Biochemist: The target is a MIP18 family-like domain-containing protein from Bacillaceae.

Target sequence: MDKQDIYKMLEEVKEPMLGVDIVNLGLVYEVSVKNDHDVEIVMTTRNENCMLADYIALSAREHLTDQMKGLEHIDIKMVSAPKWTKDRMTRYAKFLLDL

Starting nanobody, numbered sequentially along the chain: QVQLVESGGGLVQAGDSLRLSCAASGRTSGIHLGGWFRQALGKEREFVAVIRLSDGEAYYTDSVKGRFTISRDNAKNTVYLQMNSLKPEDTAVYYCARRLPTTDLLKSGLLNYDYWGQGTQVTVSS

This is the structural model for those sequences.
């Protein structure tokens, strides 16, 4: 598996208040695949809400575990820096949210 | 106040085409986006297509890209959805919606549209 496979799965994980996926919102900062079965993901939230961060991390982990048979280790790091801004959204996400 | 009326739904066979229409009446000035959404039995309502009324720029969900075309006729205050190469998976109630501009990110949610139609059934038999 490669990082494109991981990004495809993360495009199915929605931010719960906006209804748009975490990839198009620009919430996924980095994805690294090691040894074909170990994944490290660096993500953030749109604000400094710890409950939102926990929810998104759990949702992403559960979705990857459910959809990708070959993963042995998933390390999700929720970070507060660099700070997320609306400029990190794709043109598609900005259009869908009328921004 | 705006009212939206969908038309053009029906029962068709796989491979057929349908054209949905969404006519708007009332105080339509200031409406920024027109959208189509659908809800299949037992599923949540999902985004299908959106168009910016000022310039016609449009986006589609992946499952309909290349088969569906959203368009508008501003003189008639109408938004259309041309659905080609229909599949049984396209069976759903189709809703049109219209959105006013907002500056509040939390009010920008994907399904947070200001006006909705009553829905029109599209059924695609195999």
């Amino acid at each position: 598996m490669d990082k494109q496979d991981i990004y495809k799965m993360l495009e199915e994980v929605k931010e719960p208040m906006l209804g748009v996926d975490i990839v198009n919102l620009g919430l996924v900062y980095e994805v690294s695949v090691k040894n074909d079965h170990d994944v490290e993901i660096v993500m953030t939230t749109r604000n400094e809400n710890c409950m939102l961060a926990d929810y998104i991390a759990l949702s992403a982990r559960e979705h990857l575990t459910d959809q990708m048979k070959g993963l042995e280790h998933i390390d999700i790091k929720m970070v507060s820096a660099p700070k997320w801004t609306k400029d990190r959204m794709t043109r598609y996400a900005k259009f869908l949210l009328d921004l | 106040q705006v009212q939206l009326v969908e038309s053009g739904g029906g029962l068709v066979q796989a491979g057929d085409s349908l054209r949905l229409s969404c006519a708007a009446s009332g105080r339509t000035s200031g409406i920024h986006l027109g959208g189509w959404f659908r809800q299949a039995l037992g599923k949540e309502r999902e985004f299908v297509a959106v168009i910016r009324l000022s310039d016609g720029e449009a986006y589609y969900t992946d499952s309909v890209k290349g088969r569906f075309t959203i368009s508008r006729d501003n003189a008639k205050n109408t938004v259309y959805l041309q659905m080609n190469s229909l599949k049984p998976e396209d069976t759903a109630v189709y809703y049109c919606a219209r959105r006013l501009p907002t500056t509040d990110l939390l009010k920008s949610g994907l399904l947070n549209y200001d006006y909705w139609g009553q829905g029109t059934q599209v059924t695609v038999s195999s």

Structural biologist: Every structure and binding effect here is predicted, and none is measured.

Biochemist: What would you expect from L33W with L110H in the nanobody?

Structural biologist: Expect much weaker binding, with no reliable placement on the target. The binder's L33, in CDR1, rests against target F95 and D98. Its L110, in CDR3, touches target G19 and L96 and forms a backbone hydrogen bond with L18. Tryptophan may be too bulky, or histidine too polar.

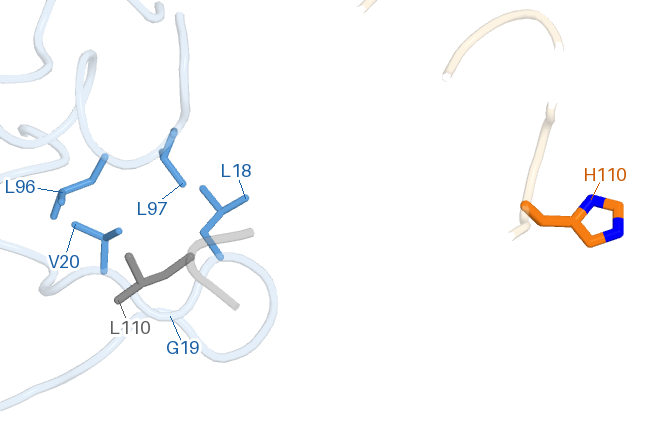
L110H overlaid on the earlier pose near L18, G19 and L96, with the old side chain gray, the new one orange and target residues blue. Dashes in these pictures mark polar contacts in a single prediction; the discussion ignores those that don't recur across predictions.

Biochemist: Is combining H32E, L33K, T103P and K107S likely to harm binding?

Structural biologist: No, it is predicted to help, and this mutant becomes the working design. Binder K33 keeps leucine's contact with target F95, hydrogen-bonds to its backbone and forms a salt bridge with target D98, as does binder R99. E32, however, trades a hydrogen bond to D98 for a nearby like charge. Positions 103 and 107 make no lasting contact before or after. Lysine's charge plausibly suits this spot, but no mutation is isolated.

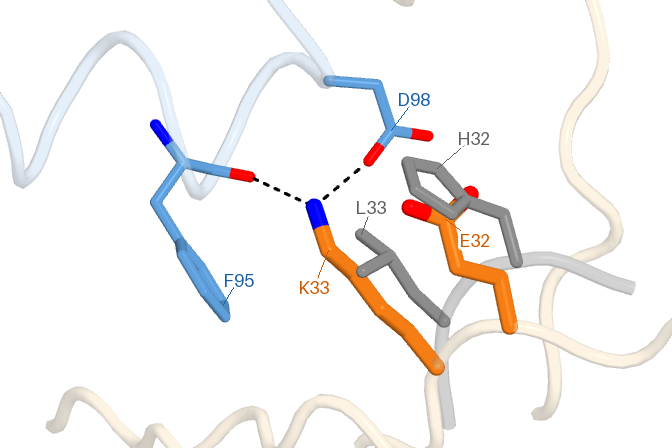
L33K and H32E beside target F95 and D98.

Biochemist: Gain, loss or no change from Y59F with D104E?

Structural biologist: A large predicted loss, without a dependable pose. Binder Y59, in CDR2, lies against target Y92 and F95 and hydrogen-bonds to R91, and phenylalanine lacks its hydroxyl. Binder D104 touches target D98 and L99, where a longer acid might fit poorly.

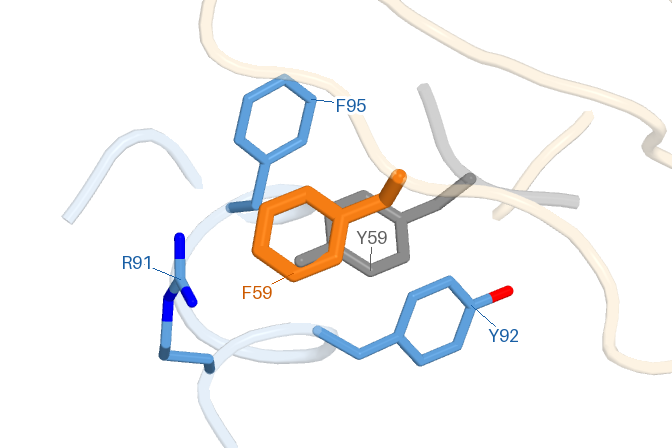
Y59F near target R91, Y92 and F95.

Biochemist: What do S29A and L111F do to affinity?

Structural biologist: They raise predicted affinity, and both carry forward. Neither position, in CDR1 and CDR3 respectively, touches the target steadily before or after, so the contacts don't explain it.

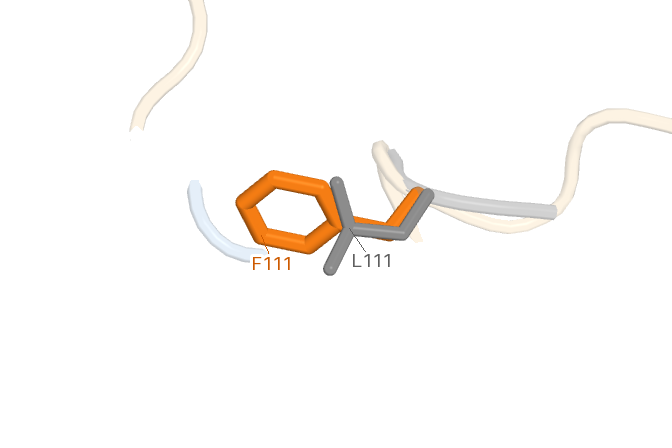
L111F, with no target residue close enough to draw.

Biochemist: Does a mutant with K33W, V50F, L105M and L110M bind more tightly or more loosely than the working design?

Structural biologist: Far more loosely in the prediction, which cannot place it reliably. In the working design, K33 and V50 both meet target F95, L105 meets L97, and L110 meets V20 and L96. Two larger rings could crowd F95, and flexible methionines may fit less snugly than leucines.

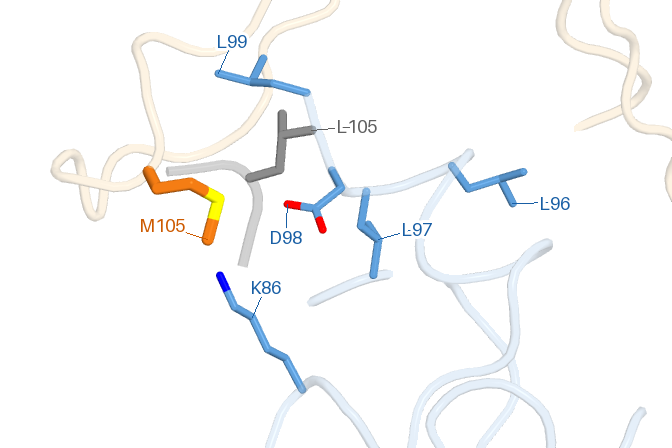
L105M overlaid on the earlier pose near target L96, L97 and L99.

Biochemist: What would you expect from E57Y with L106Y?

Structural biologist: Expect much weaker binding and an uncertain pose. Binder E57, in CDR2, touches target F95 and forms a salt bridge with R91, which tyrosine cannot do. Binder L106 rests on target K86, with a backbone hydrogen bond to R46, and a ring might disturb that arrangement.

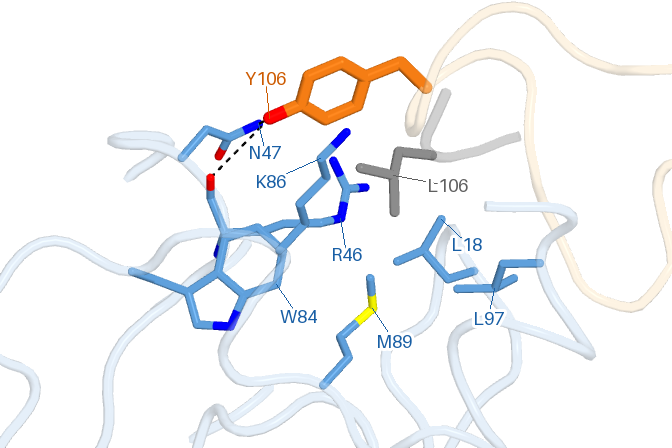
L106Y near target R46, W84 and K86.

Biochemist: Are E32S, R99K, P101R and F111L together likely to be harmful?

Structural biologist: Yes, the predicted harm is large. Binder R99 only grazes target F95, L96 and D98, whereas K99 settles against D98. S32 and R101 newly brush D98, and position 111 stays clear of the target. Binder K33 and T102 also gain D98 contacts, but L105 leaves target L97. Gathering contacts around D98 is apparently not enough.

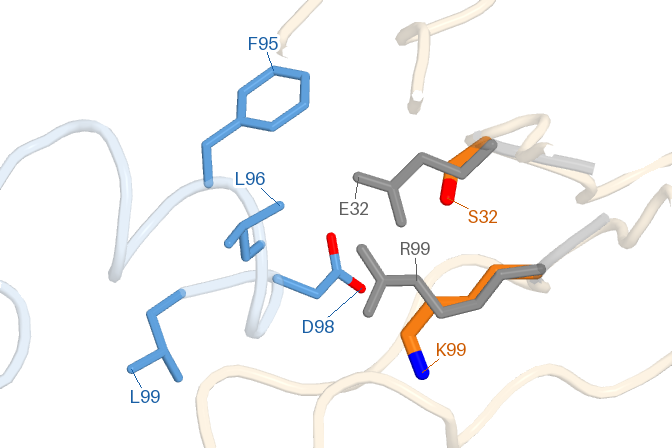
R99K and E32S near target F95, L96 and D98.

Biochemist: Gain, loss or no change from R99N with P101I?

Structural biologist: A large computed loss, with no trustworthy pose. Binder R99 touches the target lightly and P101 has no steady contact, so contacts explain little. Losing the charge near target D98 or proline's restraint on CDR3 might matter.

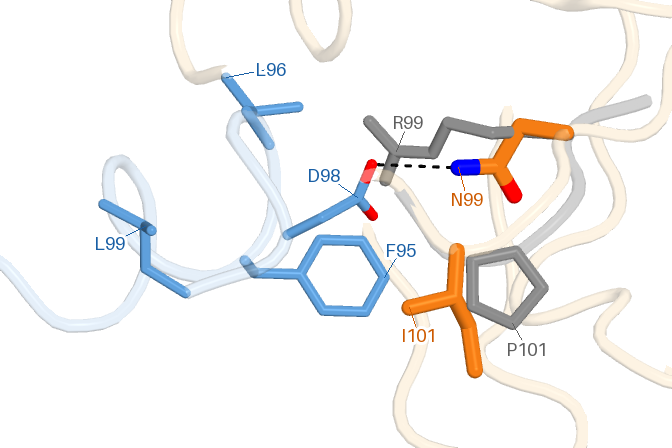
R99N and P101I near target F95, L96 and D98.

Biochemist: What do E57S, T102N, L105F and L106N do to affinity?

Structural biologist: They lower it sharply in the model. Binder S57 gives up the salt bridge to target R91 and only skims F95, while binder Y59 loses its R91 hydrogen bond. F105 shifts from target L97 to W84, K86 and L99, and N106 lets go of R46 and K86. N102 adds a backbone hydrogen bond to D98, which seems too little compensation.

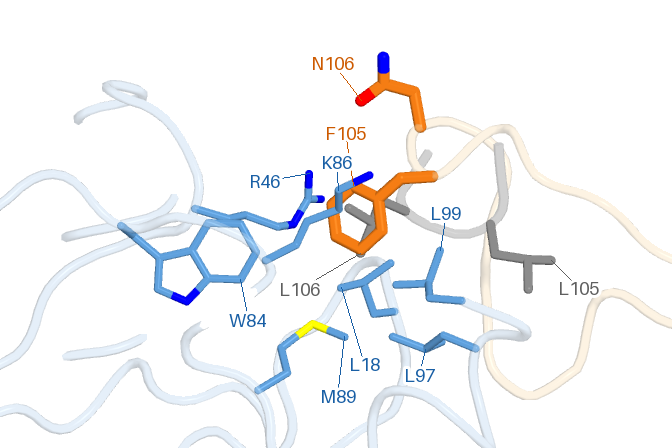
L105F and L106N near target R46, W84, K86 and L99.

Biochemist: Is binding tighter or looser with P103E and S107K?

Structural biologist: Looser, by prediction. Binder P103 brushes target L99, E103 brushes K86 too, and neither residue at 107 makes steady contact. Elsewhere, binder T102 gains a backbone hydrogen bond to target D98, L105 moves from L97 to L18 and W84, and F47 leaves Y92. The effect may be indirect, through CDR3's shape.

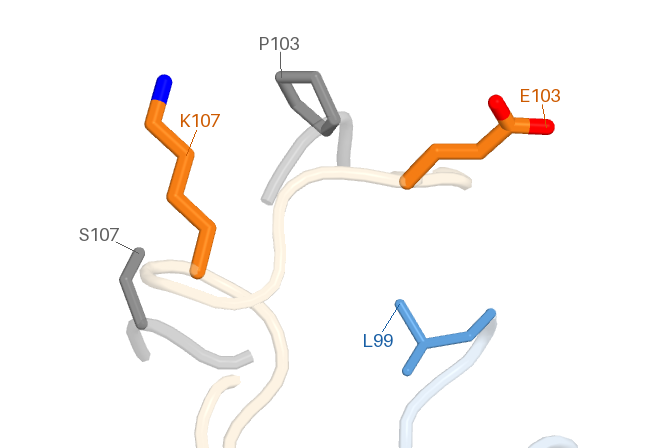
P103E and S107K with target L99.

Biochemist: What would you expect from R52N with R99G?

Structural biologist: Expect far weaker binding, with no settled placement. Binder R52, in CDR2, sits near the like-charged target R91 but also leans on F95. Asparagine removes the repulsion and perhaps that contact. Glycine at 99 removes the side chain near target D98 and may loosen CDR3.

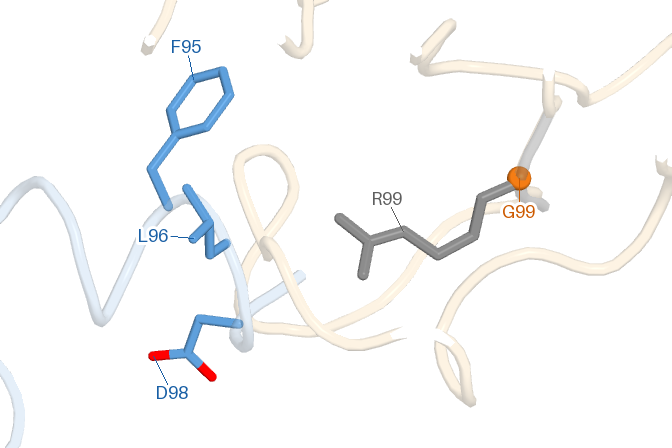
R99G overlaid on the earlier pose near target F95, L96 and D98.

Biochemist: Is L105G with G109L likely to hurt?

Structural biologist: Yes, it is predicted to hurt badly, leaving the pose unclear. Glycine at 105 has no side chain to cover target L97. Binder G109 skims target M17, L18 and L97, where leucine may not have room.

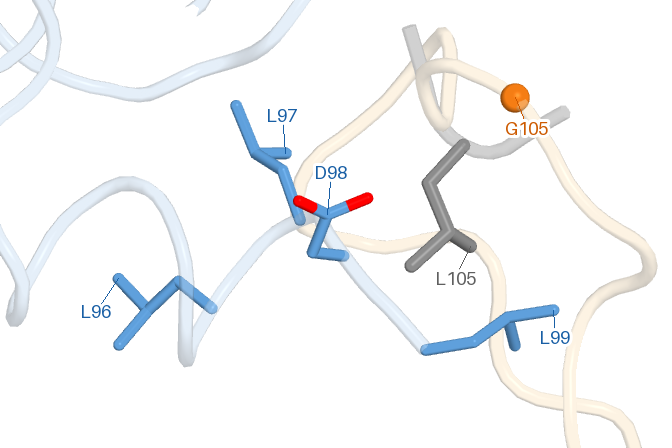
L105G overlaid on the earlier pose near target L96, L97 and L99.

Biochemist: Gain, loss or no change from Y59N with R99S?

Structural biologist: A large modelled loss, and no credible pose. Asparagine can hydrogen-bond but probably cannot span target R91, Y92 and F95 as binder Y59 does. Serine at 99 also removes the positive charge near target D98.

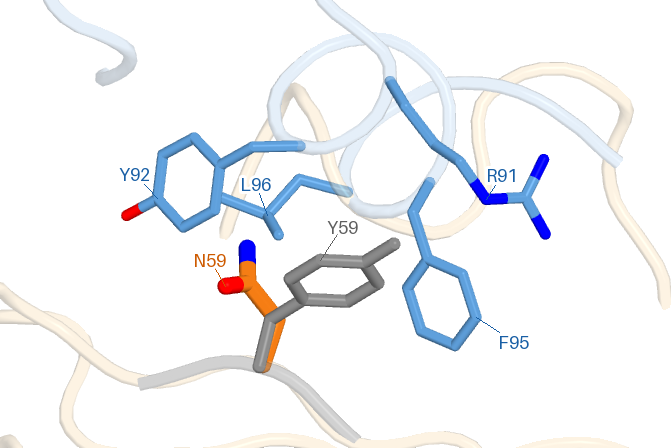
Y59N near target R91, Y92 and F95.

Biochemist: What do L106D and L110N do to affinity?

Structural biologist: Predicted affinity falls steeply, and the placement becomes unreliable. These binder leucines hydrogen-bond through the backbone to target R46 and L18, respectively. Such bonds could in principle survive substitution, so the cost may lie in the side chains, especially a polar one facing hydrophobic V20 and L96.

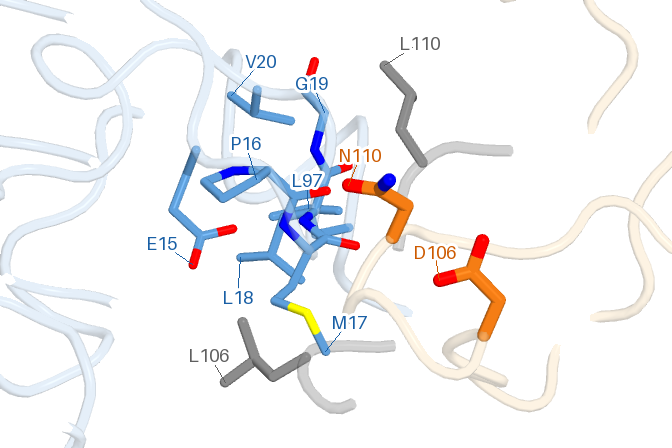
L110N and L106D near target L18, V20 and L97.

Biochemist: Is binding tighter or looser with V50I, Y59K, P101I and L105V?

Structural biologist: Much looser, as modelled, with no convincing pose. K59 replaces the ring and brings positive charge toward target R91. I50 adds bulk by target F95, V105 has less reach toward L97, and I101 replaces a proline without steady contacts. Any of these could contribute.

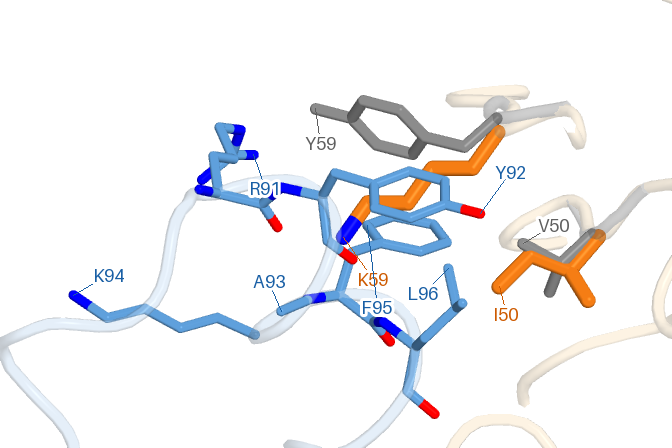
Y59K and V50I near target R91, Y92 and F95.

Biochemist: What would you expect from E32H with P101K?

Structural biologist: Expect stronger binding, and both mutations are kept. Neither E32 nor P101 holds the target steadily. The restored H32 hydrogen-bonds to target D98, K101 brushes it, and binder K33 now rests against it. Removing an acid and adding a base plausibly suits this aspartate, although the earlier mutant containing P101R shows that a base there guarantees nothing.

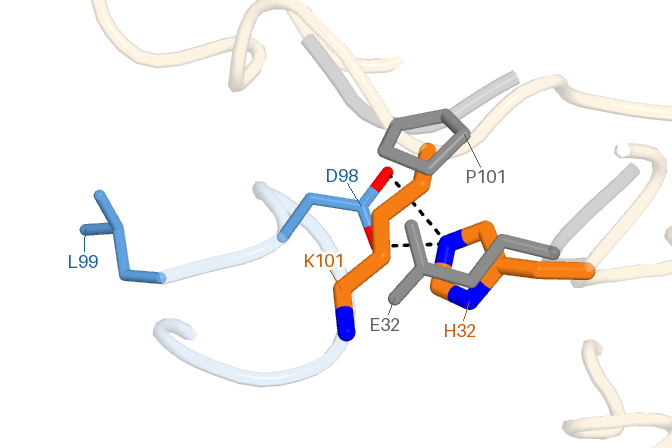
E32H and P101K near target D98 and L99.

Biochemist: Which design comes out best overall?

Structural biologist: That last mutant, which differs from the start by S29A, L33K, P101K, T103P, K107S and L111F. It is predicted to bind far better than the start, with moderate confidence in the interface.

Final sequence: QVQLVESGGGLVQAGDSLRLSCAASGRTAGIHKGGWFRQALGKEREFVAVIRLSDGEAYYTDSVKGRFTISRDNAKNTVYLQMNSLKPEDTAVYYCARRLKTPDLLSSGLFNYDYWGQGTQVTVSS

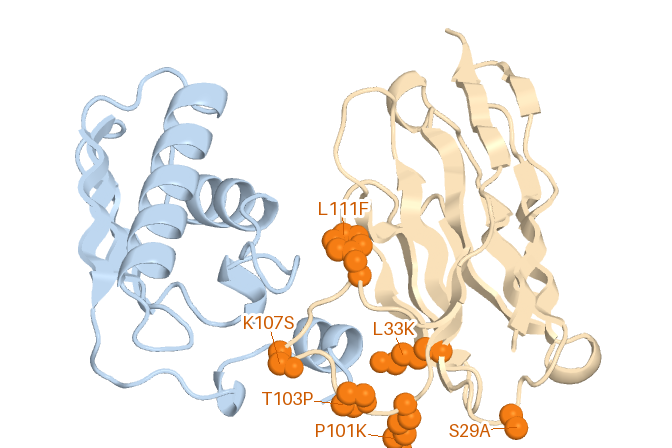
The final complex, with the target pale blue, the binder pale orange and side chains that differ from the start as orange spheres.

Biochemist: What does this target want from a binder?

Structural biologist: The predictions favor close packing on the target's helical R91, Y92, F95, L96 and L97. Binder framework F47 covers Y92 and L96, while V50 and R52 flank F95. Target R91 is served by an acid at binder 57 and a tyrosine at 59. Around target D98, they favor hydrogen-bond donors and positive charge: H32, K33 and R99, the last two forming salt bridges in the final design. In CDR3, they favor leucines at 105, 106 and 110, combining hydrophobic contact with backbone hydrogen bonds to target L97, R46 and L18.

They disfavor large rings at binder 33 or 50 and replacements for E57, Y59, R99 or those leucines. Every mutant changes several residues, though, so each single-position preference remains an inference.